Scientist: The target is the pyocin activator protein PrtN from Acinetobacter.

Target sequence: MGMQLSTEDYLFMKYRALVVQLDDVCQDYYPHLTKKVVYERANKQEFPFPCFRLDGSQKSPYFVHISELAVMINKRHEMALKDYATFHR

Starting minibinder: SLSVEERIRKAQYAAFVKLQKEPEYKDLEITPELFARVFSVLLRRYEENGDPSVFDVDEIVELIKELIAQQ

Folding the sequences together gives this model.
């Protein structure tokens, strides 16, 4: 039993997919944003993870790859760890 | 470049996605225990035998089915 599950592994278990609709991601991680604001941010690439459509339609939903969501989560966690260490030296 | 462990993880993701398309498994809960057990079997097969089927999505799907049946 040498396996340690990664953030991406847990995201895969949660979403049961490699590519997840941005709406679902935002319900979990940005619940304060309206759908209008979510799509405006996605269109401008203002989230801390890449957002993309699967075809060229302007009405297609945006998606996020779970690996990029995991990168963002891990980065924010590492930033918090550095802050924590500074205050508890 | 991807390590063997990362290649196995990616293949496992694909296998679970494929398995979920089957009616019997569409509501399968992918628990940490199941995921880790599948990974451990695949990694052991690779380390002991150099078995390239550990990266084969269809073979992994069959392994998952076998392990679920043992629960």
């Amino acid at each position: 039993m040498g396996m340690q599950l990664s953030t991406e592994d847990y995201l895969f278990m949660k979403y049961r997919a490699l590519v997840v609709q941005l709406d679902d991601v935002c319900q979990d991680y940005y619940p304060h944003l309206t759908k209008k604001v979510v799509y405006e941010r996605a269109n401008k690439q203002e989230f801390p993870f890449p957002c993309f459509r699967l075809d060229g339609s302007q009405k297609s939903p945006y998606f996020v790859h779970i690996s990029e969501l995991a990168v963002m989560i891990n980065k924010r966690h590492e930033m918090a760890l550095k802050d924590y260490a500074t205050f508890h030296r | 470049s991807l390590s063997v462990e990362e290649r196995i993880r990616k293949a496992q993701y694909a296998a679970f996605v494929k398995l979920q398309k089957e009616p019997e498994y569409k509501d399968l809960e992918i628990t940490p225990e199941l995921f880790a057990r599948v990974f451990s079997v695949l990694l052991r097969r690779y380390e002991e035998n150099g078995d390239p089927s550990v990266f084969d999505v269809d073979e992994i799907v069959e392994l998952i089915k076998e392990l679920i049946a043992q629960q």

Every structure and binding outcome here is a computed prediction, and none comes from measurement.

The first round is V17L, at a binder valine resting against the target's Phe12. How does it change affinity?

Colleague: It probably raises it, and this design becomes the baseline. Leu17 keeps the contact and also reaches the target's Leu18, so the longer side chain seems to cover this hydrophobic patch more fully.

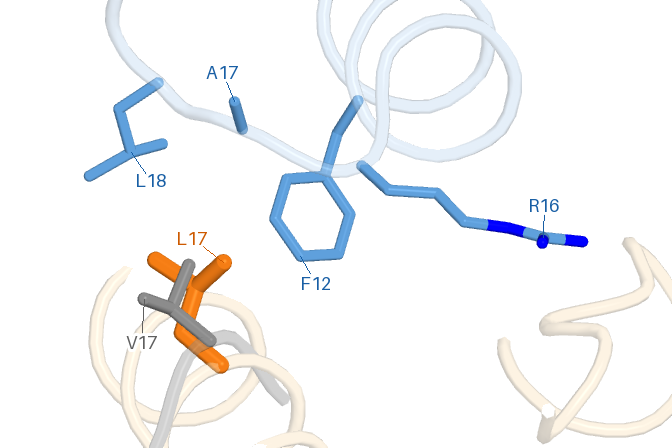
V17L beside target Phe12, Arg16, Ala17 and Leu18, with the old side chain gray, the new one orange and target residues blue. The close-ups each come from a single predicted structure, whose polar contacts are dashed; the text follows the consensus of the predictions, so the two can differ.

Scientist: Next come K10R, Y13R and A15G, in the binder's first helix. Lys10 forms a salt bridge with target Glu8, while Tyr13 lies against target Glu8, Asp9, Phe12 and Leu18, hydrogen bonding to Asp9's side chain and backbone. Ala15 has no lasting contact. Does binding go down?

Colleague: Yes, predicted binding drops, so the baseline stays. Arg13 pairs with target Glu8 and Asp9 but lacks tyrosine's backbone bond, and neither Arg10 nor Gly15 holds a contact. Charge may be a poor replacement for the ring, though glycine could also loosen the helix.

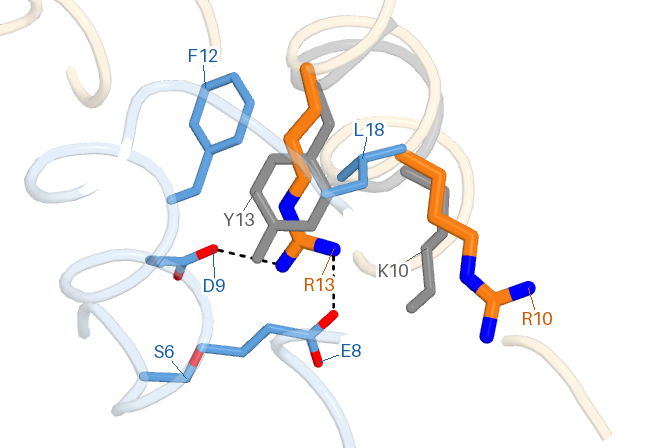
Y13R and K10R, with target Glu8, Asp9, Phe12 and Leu18.

Scientist: What's the verdict on K10I alone, replacing the lysine that pairs with target Glu8?

Colleague: Very unfavorable: predicted binding is far weaker, and Lys10 stays. The binder can't be placed reliably, so contacts offer no explanation. Isoleucine removes a charge and puts a branched hydrophobe at what may be an exposed position.

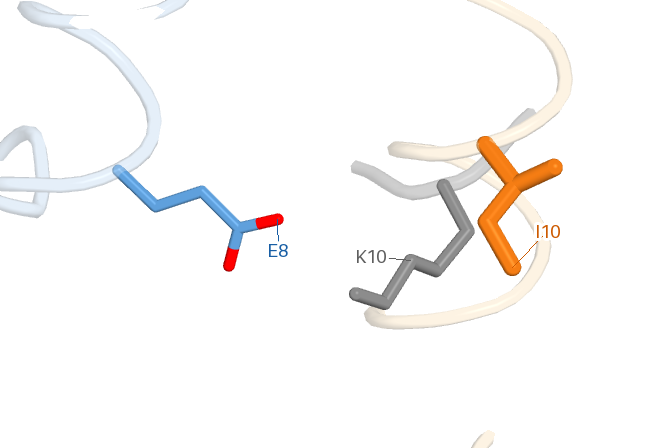
K10I, with target Glu8.

Scientist: Does the binder do better with F16P and A36P? Phe16, in the first helix, touches target Phe12, and Ala36, in the second, touches target Met3.

Colleague: No, it is predicted to do far worse, and both are discarded. No dependable bound arrangement emerges. Proline lacks the backbone hydrogen bond donor that a helix uses, so either substitution could distort the fold.

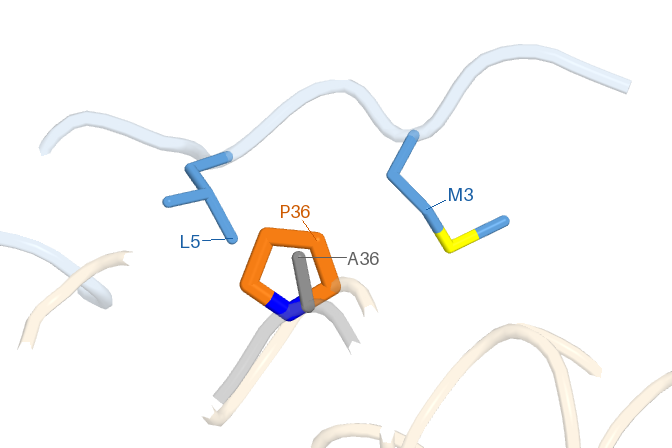
A36P laid onto the earlier design's pose, with target Met3 and Leu5.

Scientist: How do Y13R, F39L and I60V change affinity? Tyr13 has its bonds to target Asp9, Phe39 leans on target Met3, and Ile60, in the third helix, has no regular partner on the target.

Colleague: They probably lower it, so none is kept. Arg13 again bridges to target Glu8 and Asp9, while the binder's Lys10 loses its salt bridge. Leu39 only grazes target Met3 and Leu5. Losing tyrosine is a plausible cause, but it isn't isolated here.

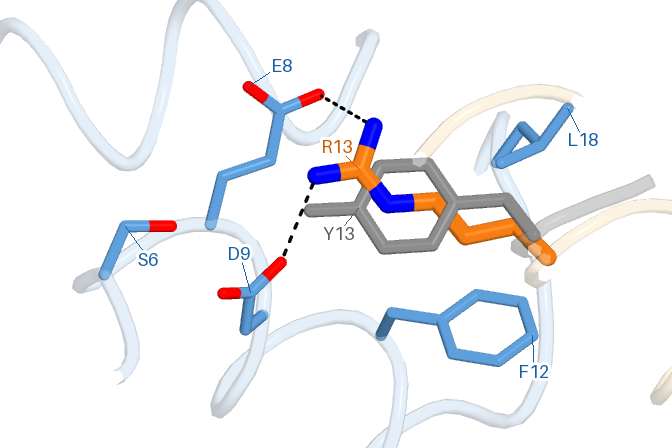
Y13R, with target Glu8, Asp9, Phe12 and Leu18.

Scientist: Now take Q20F and A36Q. Gln20 just brushes target Arg16, and Ala36 sits against target Met3. Does binding fall?

Colleague: No, it is predicted to rise, and both join the baseline. Phe20 lies against target Arg16, while Gln36 hydrogen bonds to the backbone of target Met3 and touches Leu5. A ring suits arginine's flat face, and glutamine can reach a backbone that alanine cannot bond to. Either or both may be responsible.

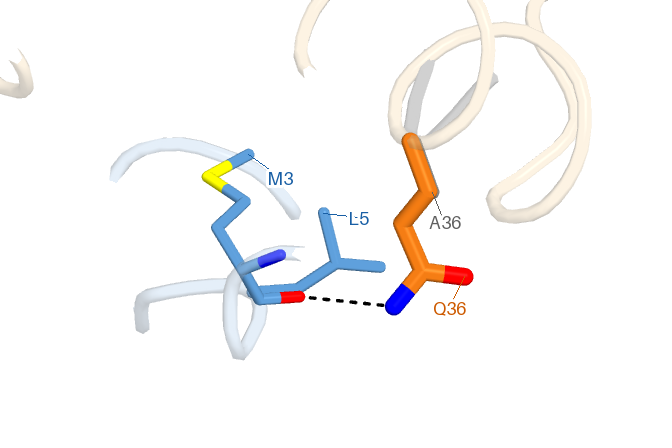
A36Q, with target Met3 and Leu5.

Scientist: What's the verdict on F16L with D27G? Phe16 contacts target Phe12, and Asp27, in the binder's loop, skims target Arg16.

Colleague: Indifferent: no real change is predicted, so the baseline stands. Leu16 still meets target Phe12, and Gly27 remains marginal. Nearby contacts are both gained and lost, and position 16 seems able to manage with a nonaromatic hydrophobe.

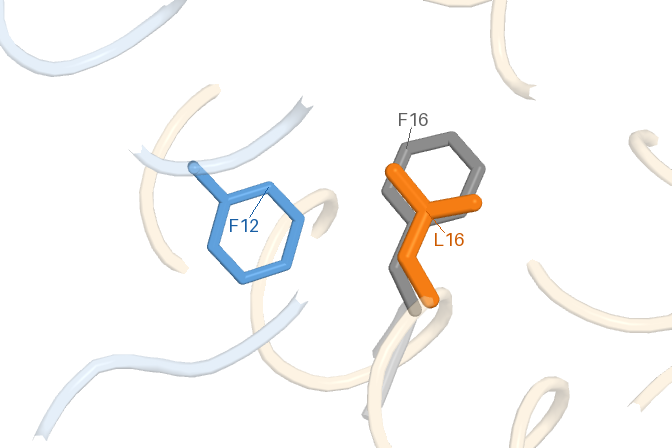
F16L, with target Phe12.

Scientist: Is binding better with Y13R, Q36E and L43K? Tyr13 spans target Glu8, Asp9, Phe12 and Leu18, Gln36 engages target Met3 and Leu5, and Leu43 has no stable contact.

Colleague: No, it is predicted to be far worse, and all are dropped. Arg13 retains only target Asp9 and Phe12 as partners. Glu36 touches target Leu5 but loses the backbone bond, perhaps because it lacks glutamine's donor group, and Lys43 finds no partner. Weakening both helices' contacts together may explain the large drop.

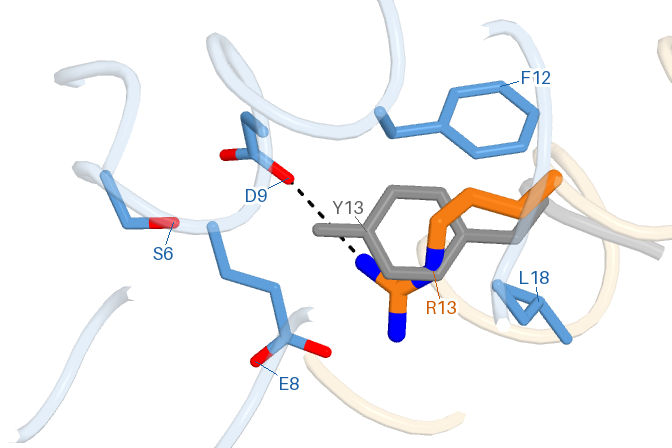
Y13R near target Glu8, Asp9, Phe12 and Leu18.

Scientist: How does K26R change affinity? This loop lysine hydrogen bonds to target Arg16 through its own backbone.

Colleague: It probably leaves it unchanged, and Lys26 stays. Arg26 makes the same bond, which presumably depends little on the side chain.

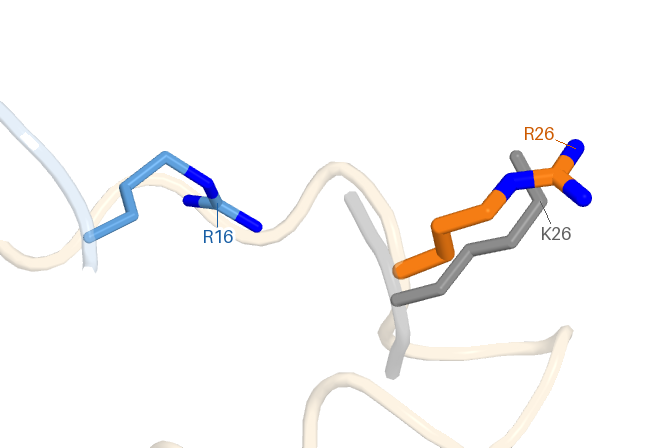
K26R, with target Arg16.

Scientist: In the second helix, S40N replaces a serine that only grazes target Gly2. Does binding go down?

Colleague: No, predicted binding stays level, and the baseline is unchanged. Asn40 merely brushes target Met1 and Gly2, probably too lightly to matter.

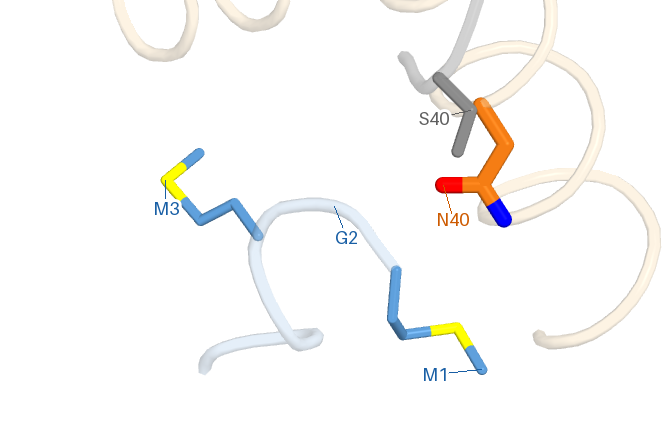
S40N, with target Met1, Gly2 and Met3.

Scientist: What's the verdict on R9Y? Arg9, in the first helix, rests on target Met3 and forms a salt bridge with target Asp9.

Colleague: Very unfavorable: much weaker binding is expected, so Arg9 stays. Tyr9 touches both residues and hydrogen bonds to the aspartate, but the salt bridge is gone. The binder's Tyr13 also loses its contact with target Glu8 and its bond to the Asp9 backbone, and binder Phe35 leaves Asp9. The bulky ring may be disturbing its neighbors.

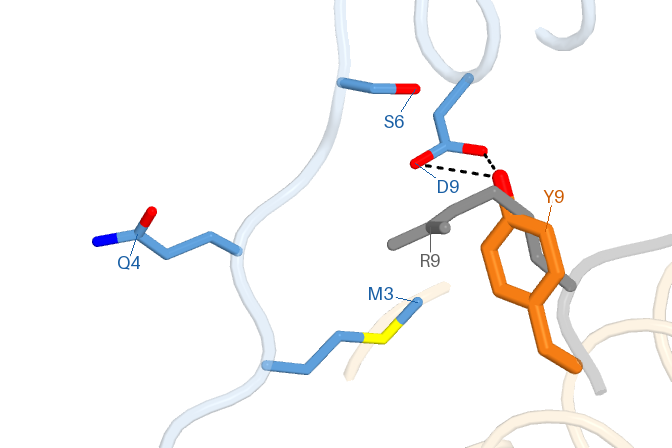
R9Y, with target Met3, Gln4, Ser6 and Asp9.

Scientist: Does the binder do better with Y13S alone, replacing the tyrosine that bonds to target Asp9 and covers Glu8, Phe12 and Leu18?

Colleague: No, the prediction is worse, and Tyr13 remains. Ser13 touches only target Phe12. It still has a hydroxyl, but appears too short to deliver it to the aspartate or fill the ring's space.

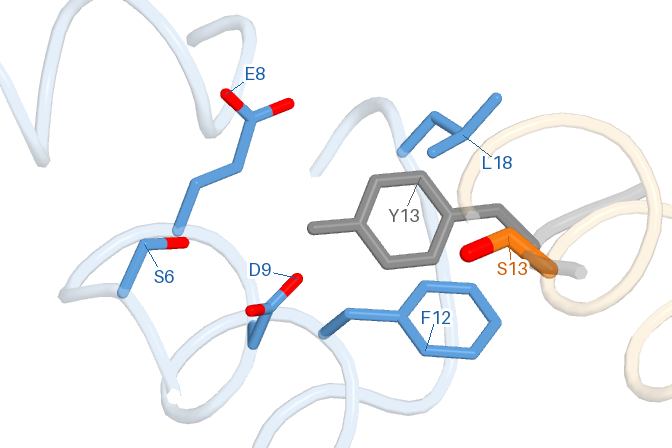
Y13S, with target Glu8, Asp9, Phe12 and Leu18.

Scientist: How do Q12T, F39L and S40N change affinity? Gln12 has no persistent contact, Phe39 meets target Met3, and Ser40 skims target Gly2.

Colleague: They probably raise it, and all three enter the baseline. Leu39 keeps target Met3, Asn40 stays peripheral, and Thr12 has no steady partner. The binder's Glu5 and Leu43 now also touch that methionine, and its Arg9 bonds to the backbone of target Gln4. A closer fit around Met3 may be the reason, but no single substitution earns the credit: S40N alone is neutral, and F39L also appears in a losing combination.

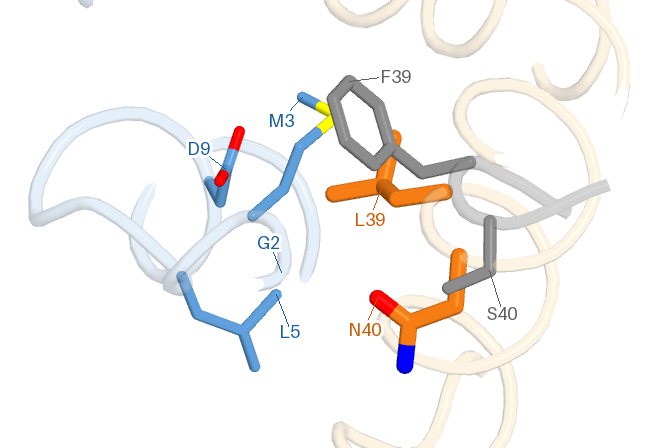
F39L and S40N, with target Gly2, Met3, Leu5 and Asp9.

Scientist: Next are F20L and L39H, where Phe20 lies against target Arg16 and Leu39 against target Met3. Does binding decline?

Colleague: Yes, it is predicted to, so neither is kept. Both new residues retain those partners, but the binder's Glu5 and Leu43 lose target Met3, and its Glu6 comes near the like-charged target Glu8. Binder Pro32 and Gln36 gain contacts, apparently without compensating. Histidine may be too polar beside methionine, or leucine a poorer surface for arginine.

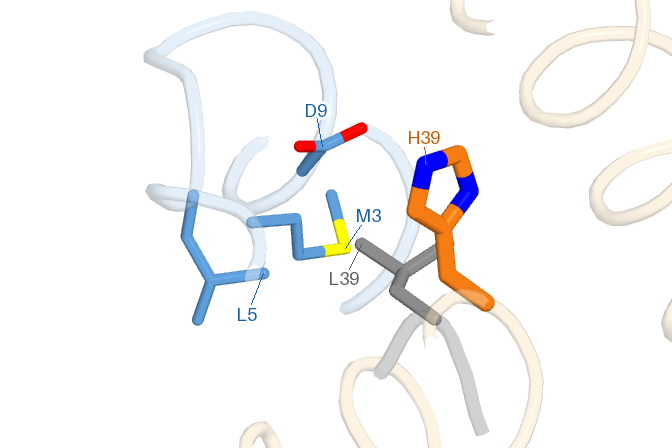
L39H, with target Met3, Leu5 and Asp9.

Scientist: What's the verdict on L17P with F35I? Leu17 covers target Phe12 and Leu18, while Phe35, in the second helix, contacts target Leu5, Asp9, Phe12 and Met13.

Colleague: Very unfavorable: modelled binding is far weaker, and the baseline holds. Pro17 keeps only target Phe12, and Ile35 only target Leu5 and Met13. Both shrink the hydrophobic contact, and proline may also bend the first helix.

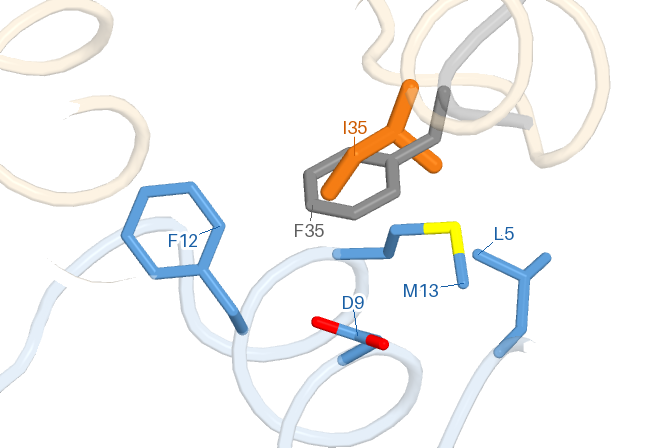
F35I, with target Leu5, Asp9, Phe12 and Met13.

Scientist: Is binding better with R9T, K10N and K26D? Arg9 pairs with target Asp9 and bonds to the Gln4 backbone, Lys10 has no steady contact in this baseline, and the backbone of Lys26 bonds to target Arg16.

Colleague: No, it is predicted to be about the same, so none is adopted. Thr9 barely reaches target Met3 and Asp9, Asn10 stays unengaged, and Asp26 preserves the backbone bond. The Arg9 salt bridge therefore looks dispensable here, which suggests that R9Y suffers more from bulk than from lost charge.

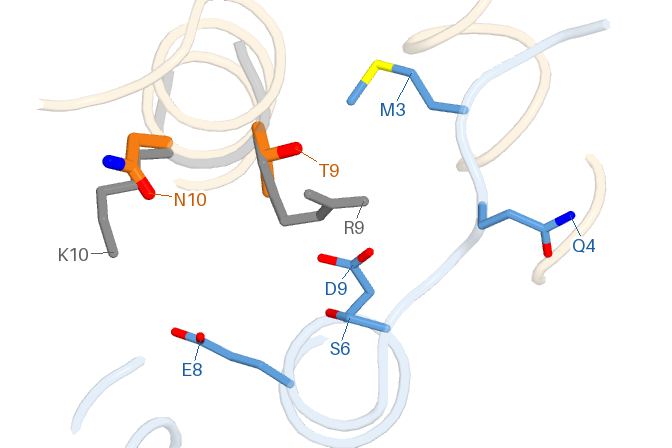
R9T and K10N, with target Met3, Gln4, Glu8 and Asp9.

Scientist: How does Y13H change affinity? Tyr13 still covers target Glu8, Phe12 and Leu18 and bonds to both the side chain and backbone of target Asp9.

Colleague: It probably lowers it, so tyrosine stays. His13 keeps most partners and the bond to the aspartate's side chain, but loses the backbone bond and the packing against that residue. The smaller ring seems to lack the reach.

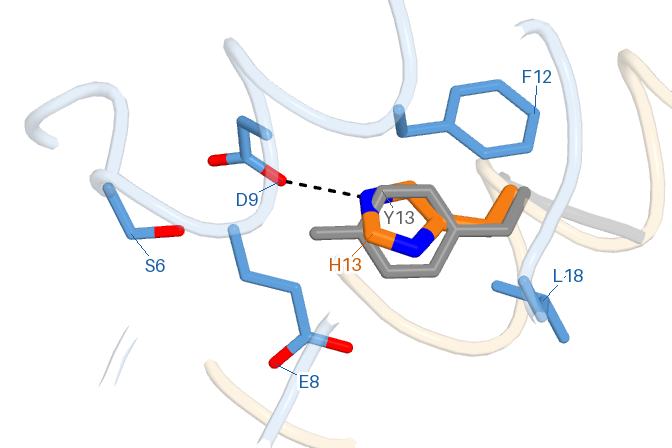
Y13H, with target Glu8, Asp9, Phe12 and Leu18.

Scientist: Now consider L17Q, F20E and I30V. Leu17 touches target Phe12 and Leu18, Phe20 touches target Arg16, and the loop's Ile30 touches target Phe12 and Met13. Does binding go down?

Colleague: Yes, predicted binding falls, and none is kept. Glu20 gains a salt bridge with target Arg16, but binder Lys26 loses its bond there. Gln17 gives up target Leu18, and Val30 shifts from target Phe12 and Met13 to Arg16. The new charge pair apparently cannot repay the lost packing.

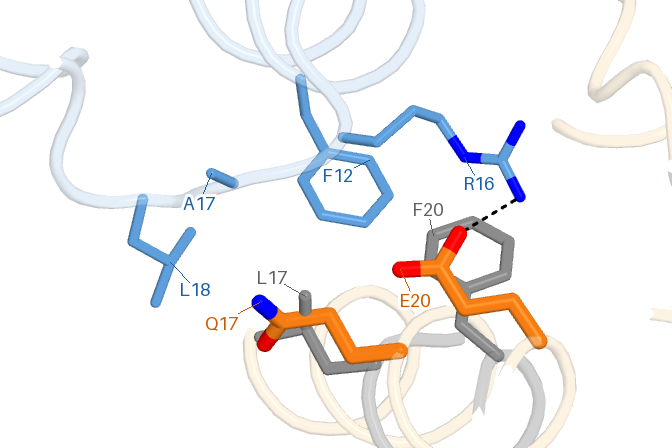
L17Q and F20E, with target Phe12, Arg16, Ala17 and Leu18.

Scientist: Which design is best overall?

Colleague: The baseline from round thirteen, carrying Q12T, V17L, Q20F, A36Q, F39L and S40N. It is predicted to bind far better than the start, with a confidently modelled interface.

Final sequence: SLSVEERIRKATYAAFLKLFKEPEYKDLEITPELFQRVLNVLLRRYEENGDPSVFDVDEIVELIKELIAQQ

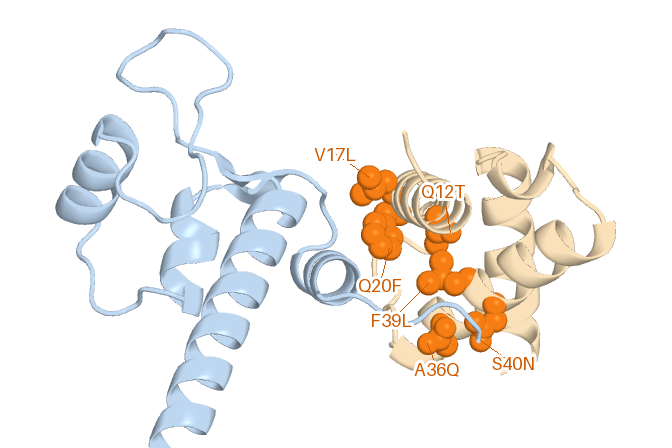
The whole final complex, with the target pale blue, the binder pale orange and side chains that differ from the start as orange spheres.

Scientist: What does this target want from a binder?

Colleague: The predictions favor broad hydrophobic coverage of the target's Phe12, Met13 and Leu18, supplied by the binder's Leu17, Ile30 and Phe35, with phenylalanine or leucine at 16. At binder position 13 they favor tyrosine, whose ring joins that packing while it hydrogen bonds to target Asp9.

Beside target Arg16, the preferred designs have an aromatic ring at binder position 20 and backbone bonds from loop positions 26 and 28, with the side chain at 26 free to vary. Around target Met3 and Leu5, they have a hydrogen-bonding glutamine at binder position 36 and hydrophobes at 39 and 43.

The predictions argue against replacing the binder's Tyr13, putting a bulky ring at 9 or isoleucine at 10, and placing prolines within its contact helices. Trading packing for salt bridges also fares poorly, although that evidence, like the proline evidence, comes from combined substitutions.